Engineer: The target is an ABM domain-containing protein from Rhodobacterales. At this site a helix lies beside beta strands, mixing oily side chains with polar ones, and burying a polar group without a partner costs energy. How should a nanobody cover such a surface?

Target: MAQMMNCIKFKPKAGSHDALYKAIAIYLRDYPLPETVRLSAHDIGDGEHALIGFWGDLEDLADVLSNRIDNRFSDVIKPFVTPYPSGDEFQSFSGPGIDYNAFLESDD

Starting nanobody: QVQLQESGGGLVQPGGSLRLSCAASGDISRLEIQGWYRQSPGKQRELVATIFRSGYIYHVYSVKGRFTISRENAKNAWYLQMNSLKPEDTGVYYCHAYKSIFGHSWGQGTQVTVSS

Here is the predicted structure of the unmutated complex.
């Protein structure tokens, strides 16, 4: 099973950068992910930032989810972000990795 | 948060079949993953099967070929068809709604017992 990726994106309010990331840092300190999970924040342009994480595979992600009971991230970031038109404080996407090099081996 | 309720659990003999259903209180089409997990007494909750928003399906090795996850977005529901049941499949089965690592919900669980 290929590596799992999870990404959330959000729109920080002007002037809220330091307060937003302090709140995120406190939240992740209080509700830590396993040390094997790398989570990083990135400015992705057009007023959006992304918080991105990688797991070994889907079963590794599932183990993290099995032990995680907190759903308060939206409340944590709400003061510091402009919601999307849907009303959501963040949008998300996830998916398994694709090993594109495997397609070299499938032909000839 | 989407609220979830499982149904369809019960007592069945080895080799039998059960169909689990998960009913969601809201629109599931925006969830990234719908899943089924199970928990045996004294063990950690473990993954059984998932279906992604894209339609990608994953079954763990121990159930592949015997269990089938499916989804009906219009009914805000997903299912687990469980065939060729074995005593080791006994446990509490939970449906799981995943939007992100910071936004996911569990059902209350439904007992599945495979015993002669």
């Amino acid at each position: 099973m290929a590596q799992m990726m999870n990404c959330i994106k959000f729109k920080p309010k002007a002037g809220s950068h330091d307060a937003l990331y302090k709140a995120i840092a406190i939240y992740l300190r209080d509700y830590p992910l396993p040390e094997t999970v790398r989570l990083s924040a990135h400015d992705i342009g057009d007023g959006e930032h992304a918080l991105i994480g990688f797991w070994g595979d889907l079963e590794d992600l599932a183990d993290v989810l099995s032990n995680r009971i907190d759903n308060r991230f939206s409340d944590v970031i709400k003061p510091f972000v402009t919601p999307y038109p849907s009303g959501d404080e963040f949008q998300s996407f996830s998916g398994p990795g694709i090993d594109y090099n495997a397609f070299l081996e499938s032909d000839d | 948060q989407v609220q979830l309720q499982e149904s369809g659990g019960g007592l069945v003999q080895p080799g039998g079949s059960l169909r689990l259903s998960c009913a969601a209180s809201g629109d599931i089409s925006r969830l990234e993953i719908q899943g089924w997990y199970r928990q045996s007494p004294g063990k950690q909750r473990e993954l059984v099967a998932t279906i992604f928003r894209s339609g990608y399906i994953y079954h763990v090795y121990s159930v592949k070929g015997r269990f089938t996850i499916s989804r009906e977005n219009a009914k805000n529901a997903w299912y687990l068809q469980m065939n060729s049941l074995k005593p080791e499949d006994t446990g509490v089965y939970y449906c799981h709604a995943y939007k992100s690592i910071f936004g996911h919900s569990w059902g209350q669980g439904t007992q599945v017992t495979v015993s002669s």

Analyst: The starting design sets framework and CDR2 residues against the helix, while CDR3 reaches across the strands. All structures and effects on binding here are computed predictions, with no laboratory measurement behind them. Numbering is sequential along each chain. Each variant mutates the incumbent, the best nanobody so far.

Engineer: What does T50V/S100K do, in CDR2 and CDR3?

Analyst: It is inferior by the score, so the starting design stays. T50 rests on target L58, and S100 only grazes the strands around target S92. Lysine may be too long there, or the threonine hydroxyl may matter, but the variant has no reliable placement to settle that.

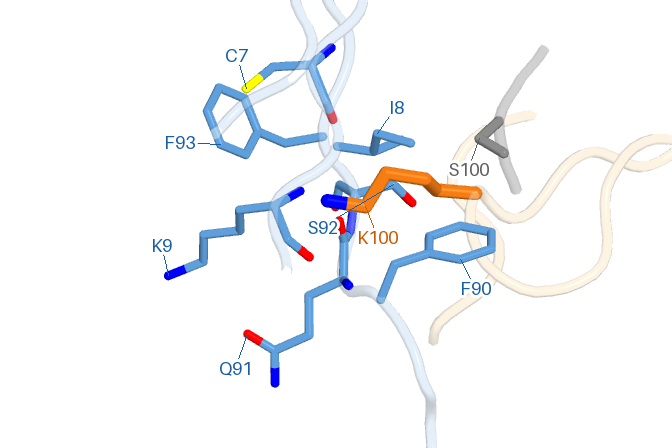
S100K is overlaid on the earlier pose near target I8, F90 and S92, with old side chains gray, new ones orange and target residues blue. Only one of the repeated predictions is pictured each time, with dashes for its possible hydrogen bonds; the text counts only contacts that most of the models share.

Engineer: And Y56L/G103K, in the same loops?

Analyst: That comes out ahead in the prediction and becomes the incumbent. L56 lies against target P96, as the tyrosine did. G103 merely brushed target N71, whereas K103 forms a salt bridge with target D88 and leans on F90. These additions plausibly outweigh lost hydrogen bonds from binder R45 to target S66 and binder Y98 to target S94, though neither mutation is isolated.

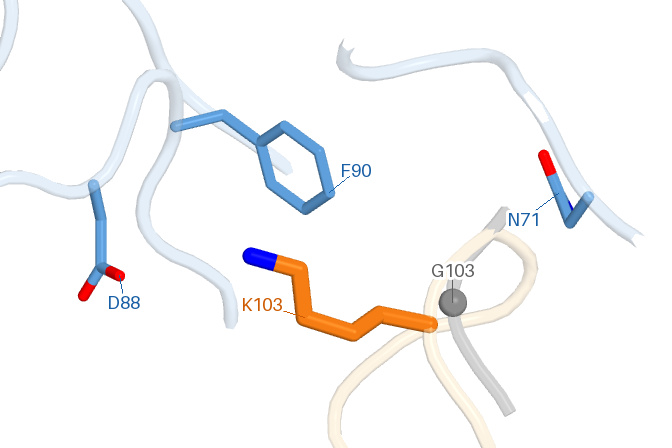
G103K is shown with target N71, D88 and F90.

Engineer: How does F52Y/H104P fare?

Analyst: The model finds it far less likely to bind, and gives no dependable pose. In CDR2, F52 sits among target M4, L58, G95 and P96, while H104 in CDR3 meets target L65. A hydroxyl may be unwelcome in that oily patch, and proline could distort the loop.

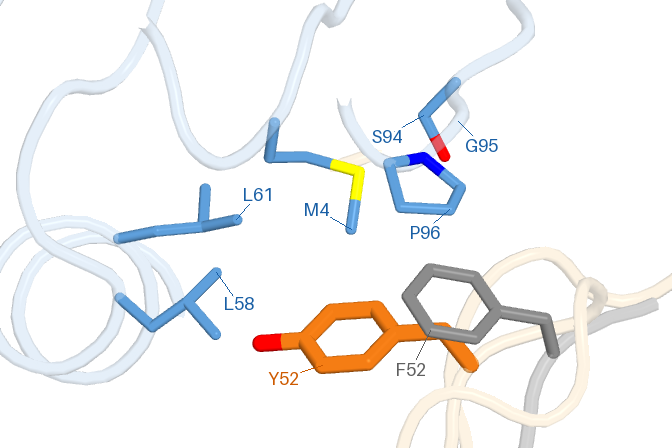
F52Y appears beside target M4, L58 and P96.

Engineer: What about F102D/H104L, both in CDR3?

Analyst: It falls far behind in the prediction, with its docking uncertain. F102 lies against target I8, Y27, F73 and F90, where a charged aspartate would probably shed water for little return. Leucine might seem suited to target L65, but its own effect is hidden.

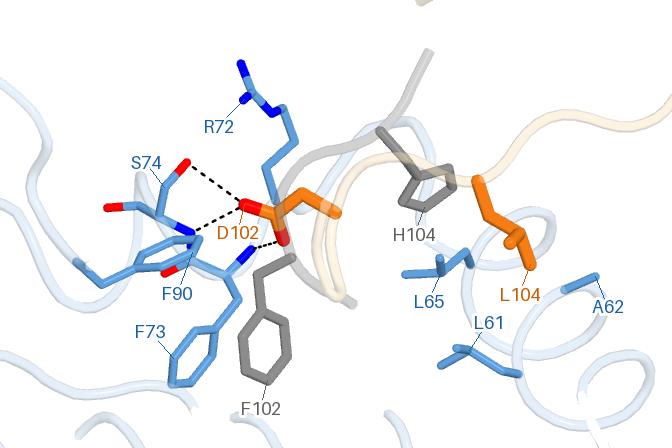
F102D/H104L is drawn with target L65, F73 and F90.

Engineer: Suppose the CDR3 mutations are I101V/F102P.

Analyst: By the score, that is far inferior, and no trustworthy complex emerges. Valine shortens the side chain touching target W55 and V64. Proline removes the neighboring aromatic ring and a backbone NH, so lost packing and a changed loop shape are both possible causes.

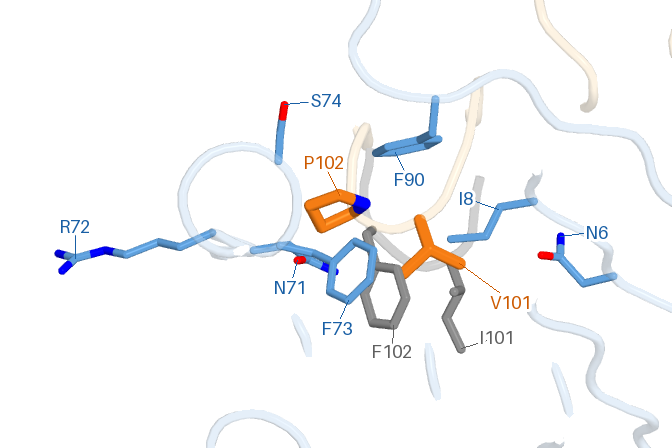
I101V/F102P is overlaid on the earlier pose near target N6, I8 and F73.

Engineer: And Y98V/F102L?

Analyst: Binding is much less likely, by the model, which cannot place it with confidence. Y98, also in CDR3, hydrogen-bonds to target N6 and covers L65. Valine lacks both its hydroxyl and its reach, so staying hydrophobic at these positions appears insufficient.

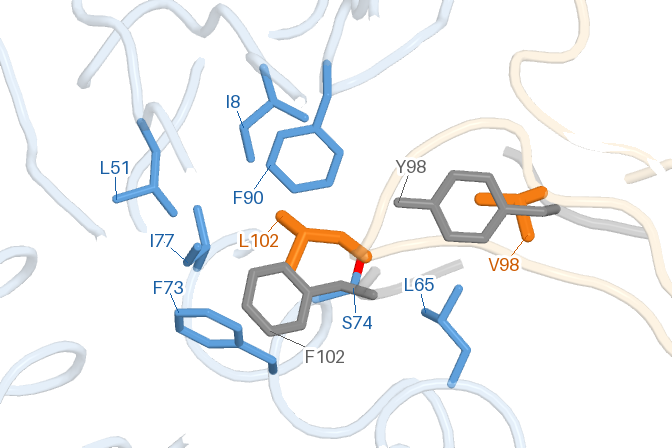
Y98V/F102L is shown among target I8, L65 and F73.

Engineer: What happens with I33V/H104Y?

Analyst: The prediction puts it far behind, without a settled pose. I33 in CDR1 hardly reaches target L61, and valine is shorter still. Tyrosine may crowd the spot where H104 meets target L65, although that is only an inference.

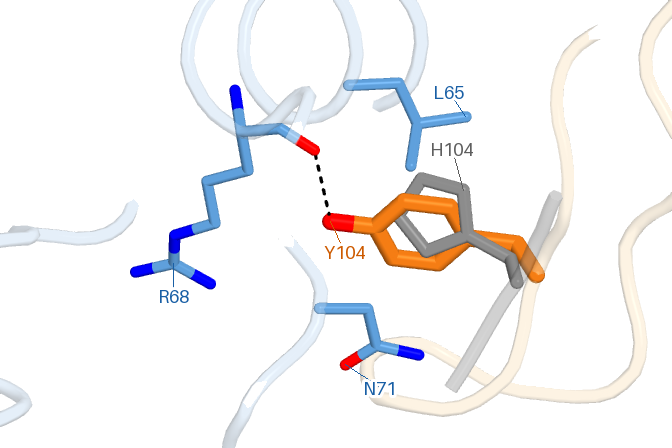
H104Y appears with target L65, R68 and N71.

Engineer: How about L56Y/I57E, in CDR2?

Analyst: It is about level by the score, so the incumbent remains. The restored tyrosine lacks leucine's steady contact with target P96, and position 57 has no lasting partner either way. Binder R45 gains packing on target S66, while binder Y58 leaves M1. Positions 56 and 57 seem peripheral.

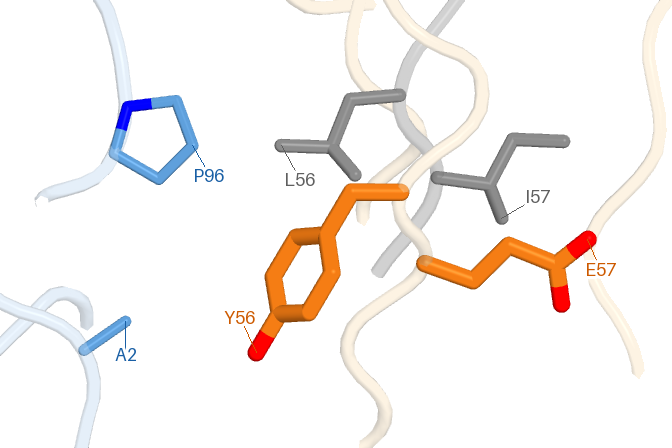
L56Y/I57E is drawn near target A2 and P96.

Engineer: What does Y98N/S100Q give?

Analyst: A variant less likely to bind, by the model, with no reliable arrangement. Asparagine can hydrogen-bond but probably cannot span target N6 and L65 as Y98 does. Glutamine also adds bulk where S100 meets target F90.

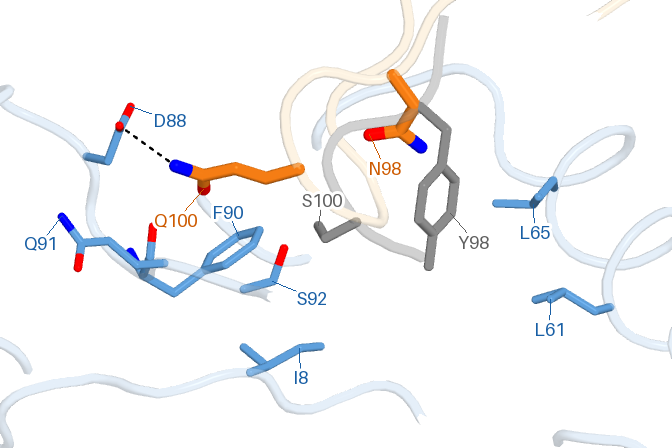
Y98N/S100Q is shown with target L65, F90 and S92.

Engineer: And I33M/F102Y?

Analyst: This is superior by the score, and both mutations carry forward. Where I33 only skimmed target L61, the longer, flexible methionine reaches M4 and L58. Y102 keeps target I8, Y27 and F73 but loses F90. The hydrogen bonds from binder R45 to target S66 and binder Y98 to target S94 return. Fuller hydrophobic packing may contribute, but the credit belongs to the pair.

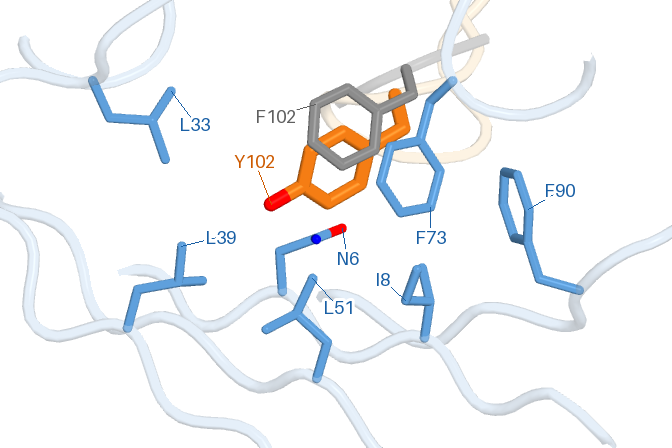
F102Y appears among target I8, F73 and F90.

Engineer: Where does F52I/Y98D land?

Analyst: Far behind in the prediction, with no convincing pose. Isoleucine replaces the flat ring against target M4, L58 and P96. Aspartate puts a short, charged group where Y98 covers target L65 and bonds to N6 and S94. Either could undermine the interface.

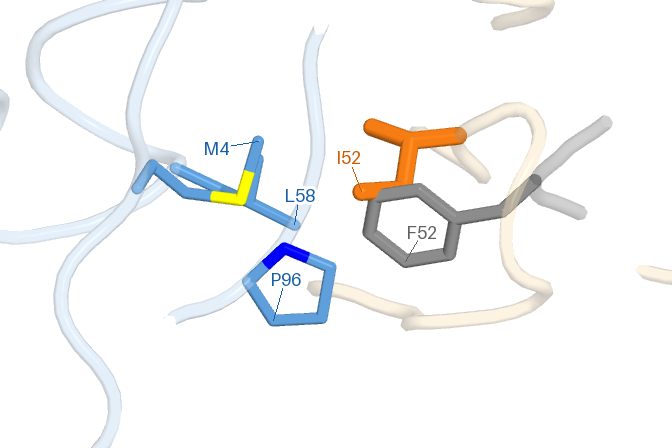
F52I is drawn with target M4, L58 and P96.

Engineer: What about K99P/Y102R, in CDR3?

Analyst: The model rates it far less likely to bind and leaves its position unresolved. K99 hydrogen-bonds to target S92 through its backbone, which proline would constrain and strip of its NH. Arginine brings a charge toward target I8, Y27 and F73, probably a poor match.

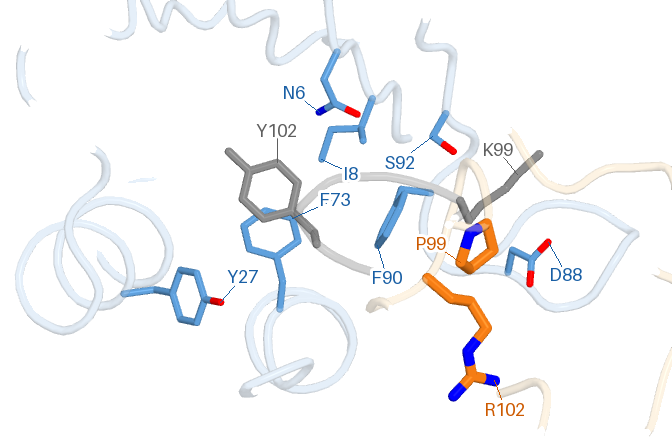
K99P/Y102R is overlaid on the earlier pose near target I8, F73 and S92.

Engineer: And H96F/Y102F, in that loop too?

Analyst: It is far inferior by the score, though it still docks. F96 touches target L65 as histidine did, and F102 adds target L39 and F90 to the tyrosine's partners. The hydrogen bonds from binder R45 to target S66 and binder Y98 to target S94 disappear, while binder Y37 gains one to the backbone of target A62. These contacts do not readily explain so large a drop.

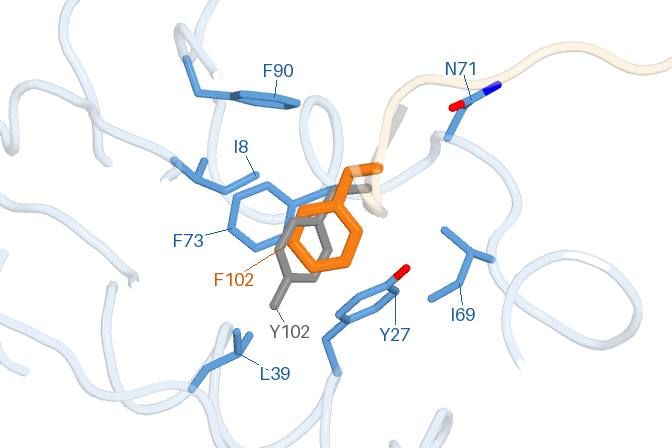
Y102F is shown with target Y27, L39, F73 and F90.

Engineer: How does Y58W/S100K compare?

Analyst: It comes out far behind in the prediction and lacks a credible pose. Binder Y58 in CDR2 lies against target M1, L58 and E59, hydrogen-bonding to the glutamate. Tryptophan is bulkier and has no hydroxyl. Both variants containing S100K trail, which casts suspicion on lysine without isolating it.

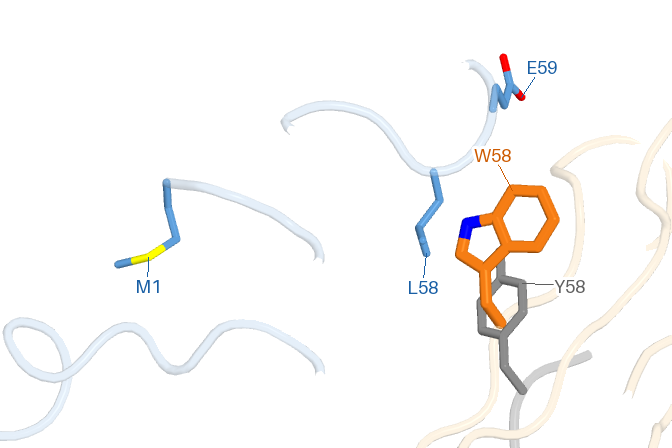
Y58W appears beside target M1, L58 and E59.

Engineer: What does Y102Q/K103Y do?

Analyst: It is far more likely to bind, by the model, and takes over as the incumbent. Q102 gives up target Y27 and F73, keeps I8, touches F90 and hydrogen-bonds to N6 and S92. Y103 trades the salt bridge to target D88 for packing on F90 and S92. Binder S100 also bonds to target S92, while binder Y98 loses its bond to N6 and reaches M4. Glutamine's neutral amide can both donate and accept hydrogen bonds, which plausibly suits these polar strand residues, though the mutations act together.

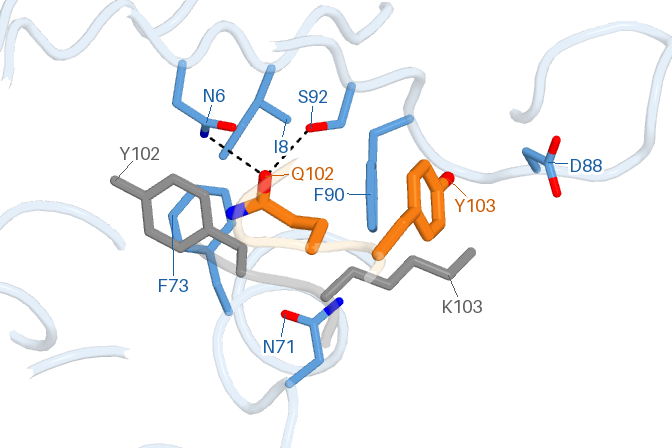
Y102Q/K103Y is drawn with target N6, D88, F90 and S92.

Engineer: And E32H/Y98Q?

Analyst: By the score it is far inferior, with no assured placement. E32 in CDR1 rests against target S94, and histidine changes its shape and charge. Glutamine probably cannot reproduce the way Y98 covers target M4 and L65 while bonding to S94.

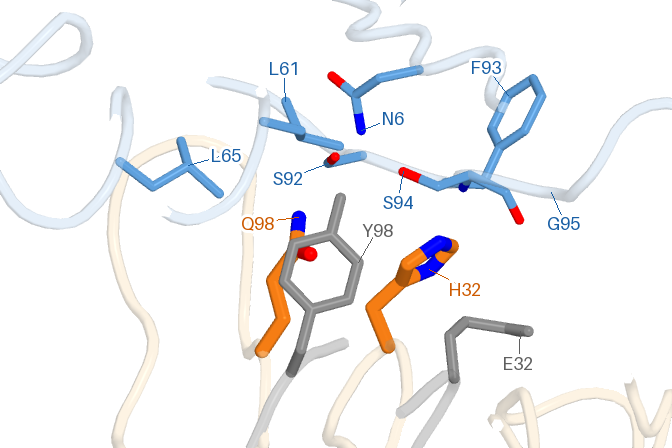
E32H/Y98Q is shown near target L65, F93 and S94.

Engineer: What about F52L/Y98H?

Analyst: The prediction leaves it far behind, its pose in doubt. Leucine offers target M4, L58 and P96 less surface than F52, and histidine has a shorter reach than Y98. Shrinking both rings' footprints may loosen the fit.

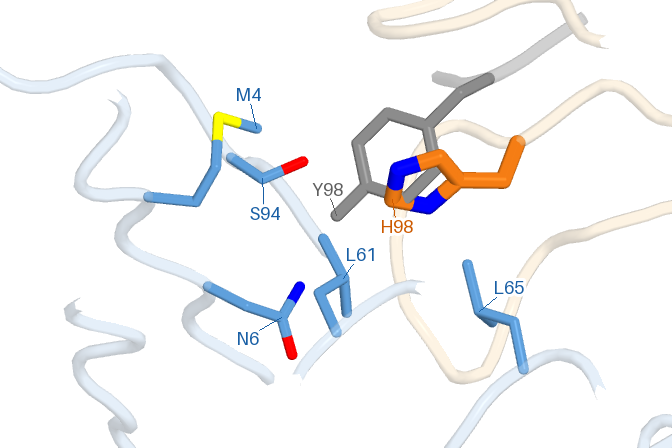
Y98H appears with target M4, L65 and S94.

Engineer: Which design is best overall?

Analyst: The one carrying I33M/Y56L/F102Q/G103Y relative to the start. It is far superior to the starting design by the score, and its modelled interface is confident.

Final nanobody: QVQLQESGGGLVQPGGSLRLSCAASGDISRLEMQGWYRQSPGKQRELVATIFRSGLIYHVYSVKGRFTISRENAKNAWYLQMNSLKPEDTGVYYCHAYKSIQYHSWGQGTQVTVSS

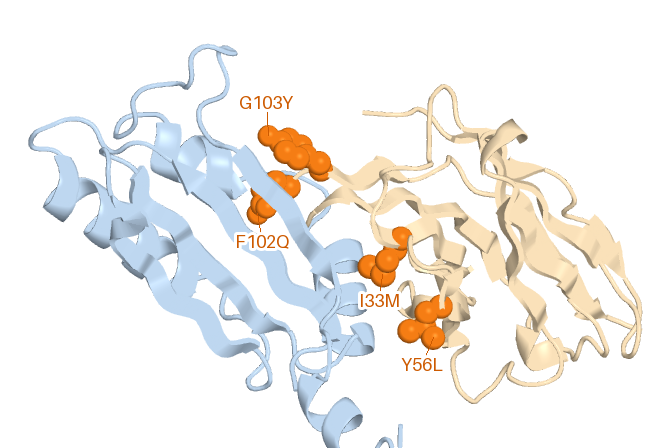
The whole final complex has the target in pale blue, the binder in pale orange and side chains that differ from the start as orange spheres.

Engineer: So what does this target want from a binder?

Analyst: The predictions favor hydrophobic cover for target M4, L58 and L65, with neutral hydrogen-bonding partners along the strands. Binder M33 and F52 supply a flexible chain and a ring against target M4 and L58. Tyrosines at binder positions 58 and 98 combine packing with hydrogen bonds to target E59 and S94. In CDR3, the favored pattern is a small serine at 100, a hydrophobic isoleucine at 101, an amide at 102 for target N6 and S92, and an aromatic ring at 103 for target F90. Binder H104 and framework Y37, R45, L47 and W106 cover the helix.

The predictions disfavor variants that replace F52, Y98 or H104, enlarge S100, put a charge at 102 or introduce proline into CDR3. Because mutations come in pairs, these are patterns rather than separate verdicts on each residue. Extra hydrophobic contact alone does not ensure better predicted binding, and the design the model favors most matches the target's polar groups as well as its oily ones.